# A nanobody against an AraC family transcriptional regulator from Bacillales

Target sequence: MMAIWKLLISNGLRLEYDQNKMMQNRRVKGMLQWIHNHYEESISLDDIAKAGQLSRSECCRYFKRMLKTSPLQYVTDYRIQKSLPLLQQPNATVTDVAYQVGFNSTSYFIARFRKVMNMTPLAYKKSKLDDLH

Starting nanobody: QVQLQESGGGLVQAGGSLRLSCVASGRPIILYPVVWFRQAPGKERKFVAAILGDGTFYAESVKGRFTISRDNAKNTVHLQMNSLKPEDTAVYYCHSSDTDLDAHYWGKGTQVTVSS

Predicted complex (target, then binder):
Amino acid sequence: MMAIWKLLISNGLRLEYDQNKMMQNRRVKGMLQWIHNHYEESISLDDIAKAGQLSRSECCRYFKRMLKTSPLQYVTDYRIQKSLPLLQQPNATVTDVAYQVGFNSTSYFIARFRKVMNMTPLAYKKSKLDDLH
Amino acid sequence: QVQLQESGGGLVQAGGSLRLSCVASGRPIILYPVVWFRQAPGKERKFVAAILGDGTFYAESVKGRFTISRDNAKNTVHLQMNSLKPEDTAVYYCHSSDTDLDAHYWGKGTQVTVSS
Repeated sequence: MMAIWKLLISNGLRLEYDQNKMMQNRRVKGMLQWIHNHYEESISLDDIAKAGQLSRSECCRYFKRMLKTSPLQYVTDYRIQKSLPLLQQPNATVTDVAYQVGFNSTSYFIARFRKVMNMTPLAYKKSKLDDLH
Repeated sequence: QVQLQESGGGLVQAGGSLRLSCVASGRPIILYPVVWFRQAPGKERKFVAAILGDGTFYAESVKGRFTISRDNAKNTVHLQMNSLKPEDTAVYYCHSSDTDLDAHYWGKGTQVTVSS
């Protein structure tokens, strides 16, 4: 059981020097960079795994171990993250933002946004107006 | 480019509570680890609590008393500290890293002092 979190926590003074984790970090970094560059498109688990030069099962294990999530859940959360500045734009609609960040369903976008942000996309947009006063 | 700012420290009597906040700027922290450390005078910096994804983690000395949480809308991580003891006295630091753990970011710290 070699969760990166436990190594980070138990060896705080050694955070910058962990040669074994640099190799694992390169594969995760490759998969994450690929996701960050393609999140607006249709994404399969195979696409992500190929970017890390891993099988599907290895890809899922790496994401769970290192990021505490699944690869496709990571994509969903990243799309939610990318939607935040778009929702602040004055001409933005929830539907247009959902499709722009790669969702193919506005209702699914709203459901996932609520789970991640604990508020609707419209409520988030309104809260940012309150922060600007 | 990523900056972390702690707040919420202060002087409190034993048995009291404080709520620390770590506000991030430069990028949303929704996908990144956030860790609280503390450093008592003359001691090494020690792990307190961490949050990443769906996971939360606690040092044994604070389990049941401290709760870490994340407010993604405000780009903020909180540490609710209850039942405070004099041994909790320390400077509390917020830490984050990118997802490949190559870059590390630290706040300047916030002082917590628990008097008996």

The site is largely helical. The nanobody's CDR1 lies against target Y74, D77, Y78 and Q81, CDR2 against target L67 and K68, and CDR3 near target K29 and L32. Numbering is sequential along each chain, not an antibody scheme.

Every structure and outcome here is computed, and none rests on a binding measurement. Each round alters the incumbent, the best nanobody so far, and is compared with it.

## CDR2 and its neighboring loops

Problem 1. Binder D54 only grazes target K68. What does D54->E do?

Solution. It is predicted to be neutral, and the incumbent stays. The pose shifts and E54 forms a backbone-to-backbone hydrogen bond with target K68, but the longer acid brings no evident advantage.

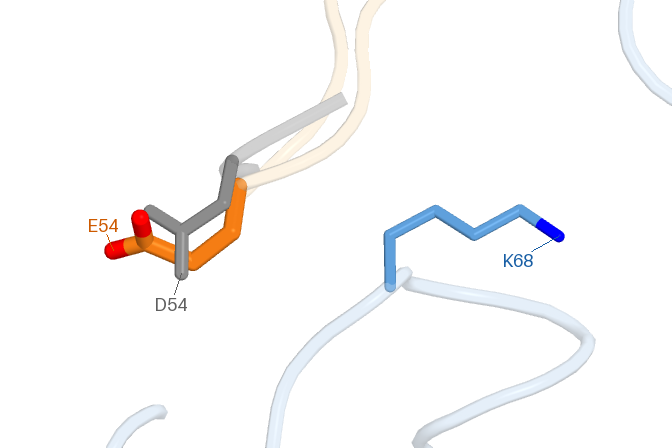
D54->E beside target K68, with the old side chain gray, the new one orange and target residues blue. Only one of the repeated predictions is pictured each time, with dashes for its possible hydrogen bonds; the description keeps to bonds found in a majority of the models.

Problem 2. Binder F57 rests on target W5 and K68, while binder D100 and D102 form salt bridges with target K29. How does F57->H/D100->S/D102->N fare?

Solution. A large predicted loss follows, with no reliable pose. Removing both charges while making the ring more polar may cost too much, though the effects cannot be separated.

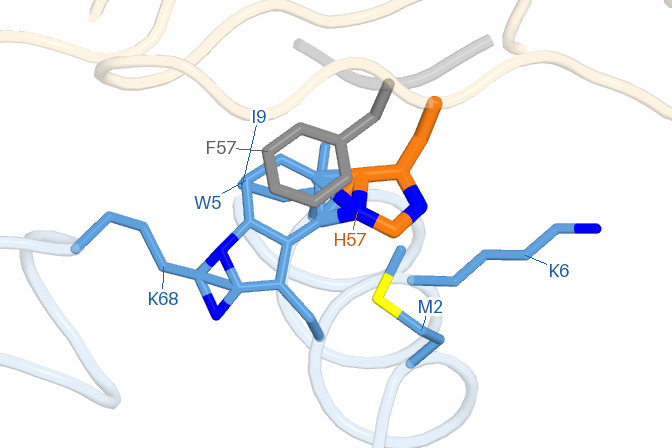
F57->H with target W5, K6 and K68.

Problem 3. Binder L31 sits against target Y74, D77 and Y78, and binder L52 against target L67 and K68. What follows from L31->K/L52->W?

Solution. The pair is predicted to be severely damaging, and placement becomes uncertain. Either a charge in the tyrosine patch or extra bulk in CDR2 could be responsible.

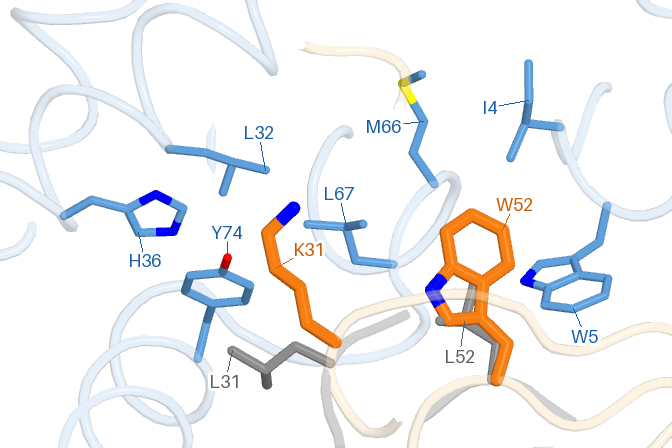
L31->K/L52->W, overlaid on the earlier pose, with target W5, L67 and Y74.

Problem 4. Binder L52 contacts target L67 and K68, binder G53 brushes them, and binder D100 pairs with target K29. What about L52->I/G53->R/D100->S?

Solution. This is computed to be highly unfavorable, giving no dependable pose. Arginine may not fit where glycine sat, but the other substitutions could contribute.

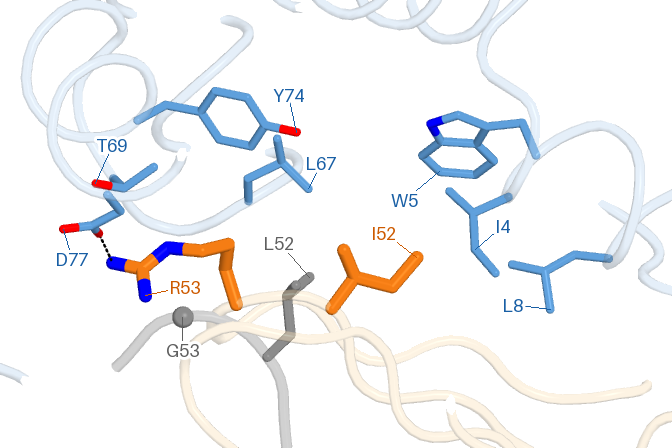
L52->I/G53->R near target W5, L67 and T69.

## CDR1 and the tyrosine patch

Problem 5. Binder P28 touches target Q81, binder L31 covers the tyrosine patch, and binder D100 bridges to target K29. What does P28->Q/L31->S/D100->Y bring?

Solution. The set is predicted to be deleterious, and its binding mode is unresolved. Small, polar serine plausibly gives up leucine's packing, although it is not tested alone.

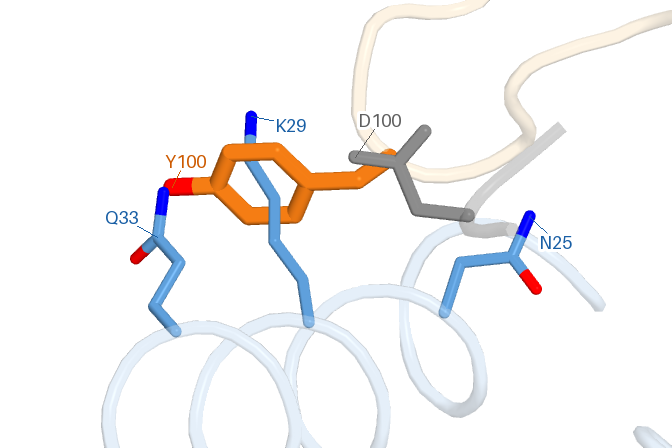
D100->Y, overlaid on the earlier pose, with target N25, K29 and Q33.

Problem 6. Binder L31 meets target Y74, D77 and Y78, whereas binder P33 and A50 make no lasting contact. How does L31->Y/P33->I/A50->K compare?

Solution. The result is a large predicted loss without a trustworthy pose. Tyrosine may crowd the patch, or the other substitutions may distort the loops.

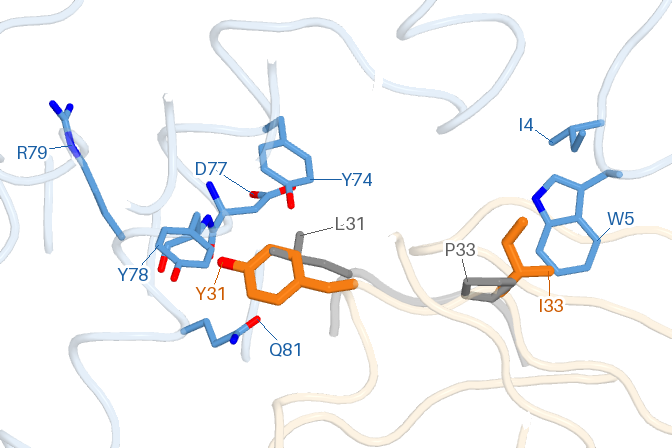
L31->Y/P33->I, overlaid on the earlier pose, with target Y74, D77 and Y78.

Problem 7. Binder P28, L31 and L52 lie against target Q81, the tyrosine patch and L67/K68, respectively. What happens with P28->S/L31->N/L52->I?

Solution. It is predicted to be strongly deleterious, and no convincing complex emerges. A more polar CDR1 is one possible cause. The starting design remains the incumbent.

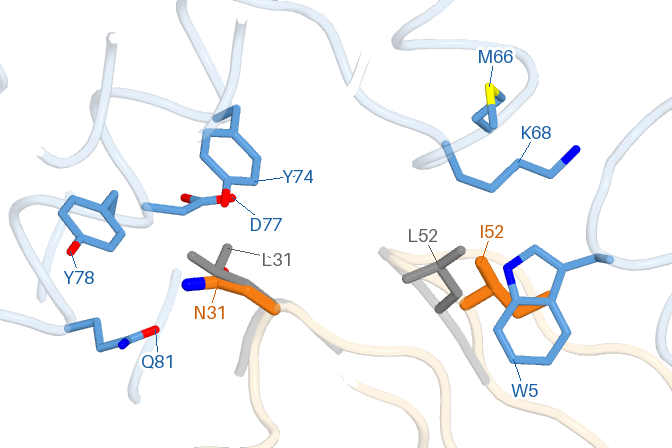
L31->N/L52->I, overlaid on the earlier pose, with target K68, Y74 and Y78.

## Around target L32, L67 and Y74

Problem 8. Binder V34 has no stable target contact, and binder T99 leans on target L32. What is the effect of V34->M/T99->V?

Solution. The pair is predicted to be beneficial and becomes the incumbent. In a shifted pose, V99 packs against target L67 and framework F37 reaches target L7, while M34 makes no lasting contact. Replacing a hydroxyl with a methyl probably suits these leucine surroundings, but M34 could also act indirectly.

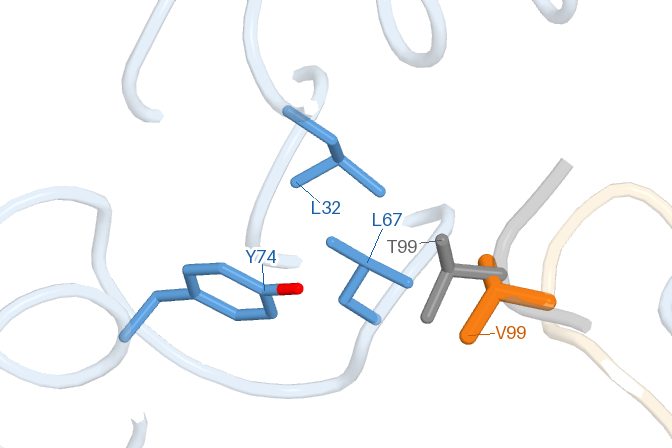
T99->V with target L32, L67 and Y74.

Problem 9. Binder L31 now touches target Q81 as well as Y74, D77 and Y78. What does L31->F do?

Solution. Alone, it is predicted to be severely damaging, leaving no reliable pose. Hydrophobicity is evidently not enough: the patch seems to need leucine's size and shape, consistent with the earlier variants here.

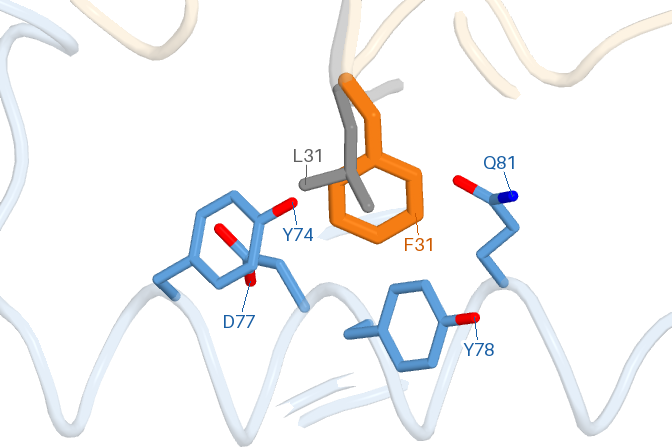
L31->F, overlaid on the earlier pose, with target Y74, D77, Y78 and Q81.

## CDR2 and the target's lysines

Problem 10. Binder Y58 makes no persistent contact with the target. How does Y58->R fare?

Solution. It is computed to be unfavorable and is dropped. R58 makes no persistent contact either, so the contacts do not explain the loss.

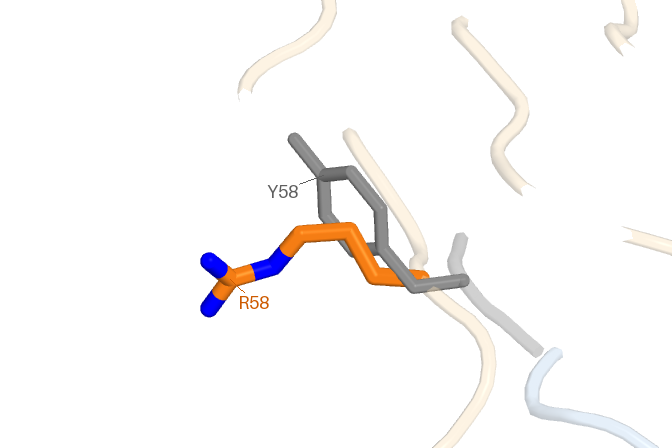
Y58->R, with no target residue near enough to draw.

Problem 11. Binder G53 skims target L67 and K68, binder D54 shares a backbone hydrogen bond with target K68, and binder D100 packs and pairs with target K29. What comes of G53->D/D54->F/D100->W?

Solution. A large predicted loss results, and the nanobody cannot be placed with confidence. All the new side chains are larger, so crowding is plausible, but its source is unclear.

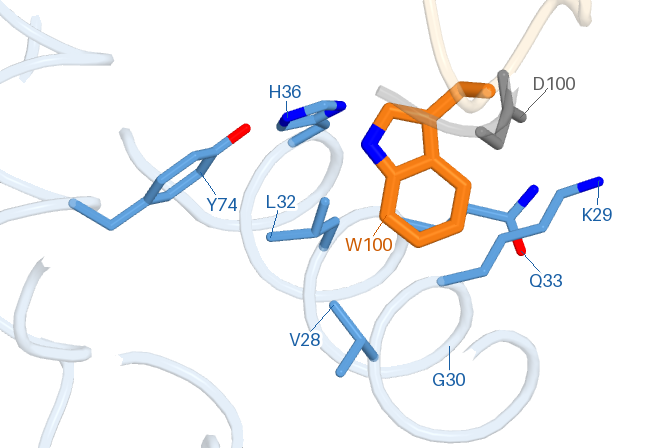
D100->W, overlaid on the earlier pose, with target K29, L32, Q33 and H36.

Problem 12. Binder G53 makes only glancing contact with target L67 and K68. What about G53->F alone?

Solution. This is predicted to be strongly deleterious, with no dependable pose. As the arginine and aspartate variants also suggest, the position may lack room for a side chain or need glycine's backbone freedom.

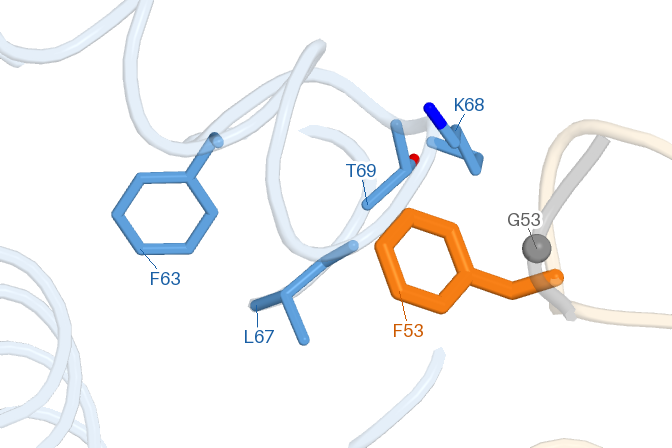
G53->F, overlaid on the earlier pose, with target F63, L67, K68 and T69.

## CDR3 and the helix bearing K29

Problem 13. Binder D100 lies against target K29 and forms a salt bridge with it. What does D100->L do?

Solution. It gives a large predicted gain and is carried forward. The pose shifts, and L100 packs against target K29 and Q33. Covering the carbon-rich parts of these side chains apparently outweighs a salt bridge, for which water competes. Serine, tyrosine and tryptophan appeared here only alongside other substitutions, so their own effects remain unknown.

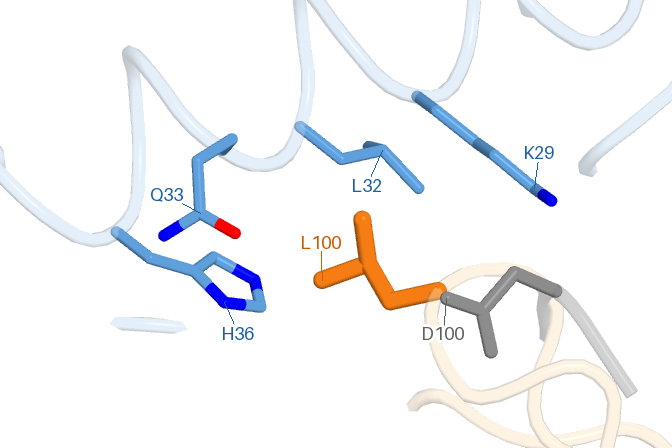
D100->L with target K29, L32, Q33 and H36.

## The regions near target Q81 and K64

Problem 14. Binder P28 contacts target Q81 and L84, binder Y32 grazes target Q81, and binder S97 has no stable contact. How does P28->L/Y32->I/S97->Y compare?

Solution. The set is predicted to be advantageous and becomes the incumbent. L28 nestles against target I80, Q81, L84 and M117 and makes a backbone hydrogen bond to Q81, while I32 and Y97 have no lasting contact. As the pose shifts, binder R27 hydrogen-bonds to target Q81 and binder D54 bridges to target K64. Binder I30 trades target Q81 and M117 for D77, and binder N72 leaves target M117. Leucine plausibly fills a hydrophobic patch, but no variant isolates its contribution.

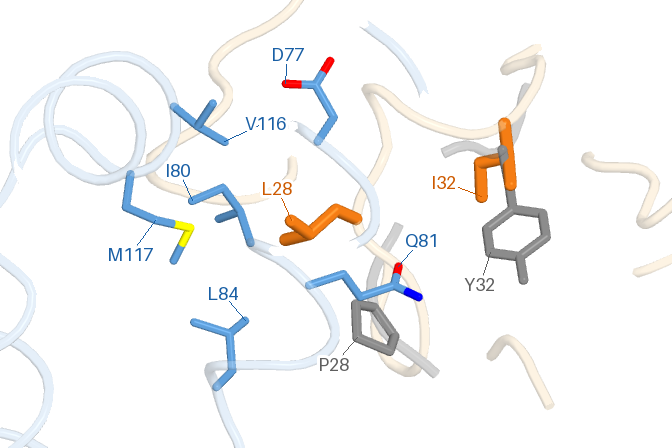
P28->L/Y32->I with target I80, Q81, L84 and M117.

Problem 15. Binder D54 now has a salt bridge with target K64 besides its backbone bond to target K68. What follows from D54->G?

Solution. It is predicted to be damaging and is not kept. The backbone bond survives but the salt bridge goes, suggesting that the acid matters in this pose.

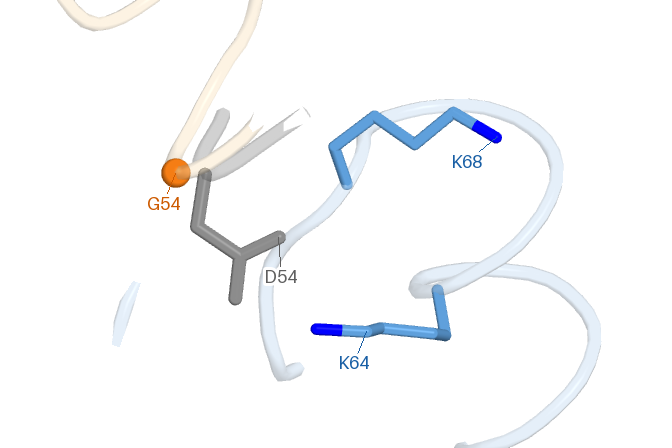
D54->G with target K64 and K68.

Problem 16. Binder R27 hydrogen-bonds to target Q81. What is the effect of R27->D?

Solution. The reversal is computed to be highly unfavorable. D27 holds no steady contact, and the shifted pose loses binder I30's packing on target D77 and binder D54's bridge to target K64. Arginine's reach may help position the whole nanobody.

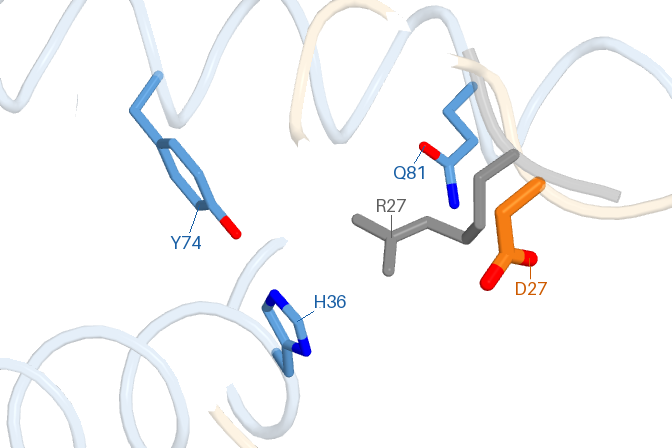
R27->D with target H36, Y74 and Q81.

Problem 17. Binder G55 just brushes target K68. How does G55->Y fare?

Solution. A large predicted loss leaves the incumbent in place. Y55 packs against target K68, but the pose moves: binder D54 loses its bonds to target K64 and K68, and binder F57 leaves K68. The ring seems to displace more than it adds.

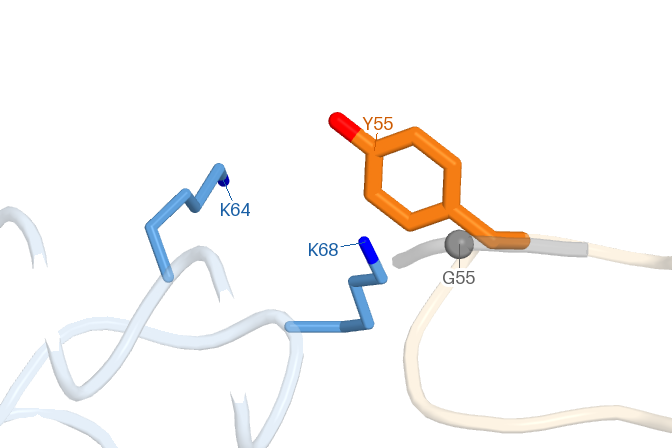
G55->Y with target K64 and K68.

## What this target wants

The best design comes from round 14 and carries P28->L/Y32->I/V34->M/S97->Y/T99->V/D100->L. It is a large predicted gain over the start, with a confidently modelled interface.

Final nanobody: QVQLQESGGGLVQAGGSLRLSCVASGRLIILIPMVWFRQAPGKERKFVAAILGDGTFYAESVKGRFTISRDNAKNTVHLQMNSLKPEDTAVYYCHSYDVLLDAHYWGKGTQVTVSS

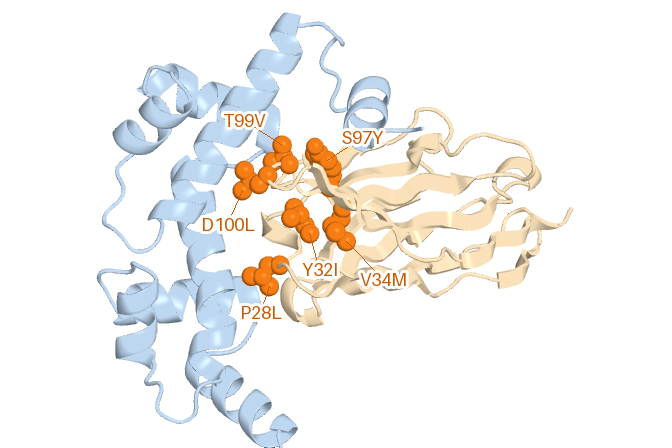
The final complex, with the target pale blue, the nanobody pale orange and side chains that differ from the start as orange spheres.

The predictions favor medium-sized aliphatic side chains at the main packing positions: binder L31 on target Y74, D77, Y78 and Q81, binder L100 on target K29, L32, Q33 and H36, and, less certainly, binder L28 on target I80, Q81, L84 and M117. Binder L52 on target L67 and K68, and binder F57 on target L13 and K68, add packing, though neither is varied alone. Binder I30 and F47 also touch target D77 and N11, respectively.

Among polar contacts, the predictions favor binder arginine 27 reaching target Q81 and an acid at binder 54 facing target K64. They favor keeping binder G53, G55 and Y58, and avoiding aromatic rings at binder 31, 53 and 55, an acid at 27, and a return to the salt-bridging aspartate at 100.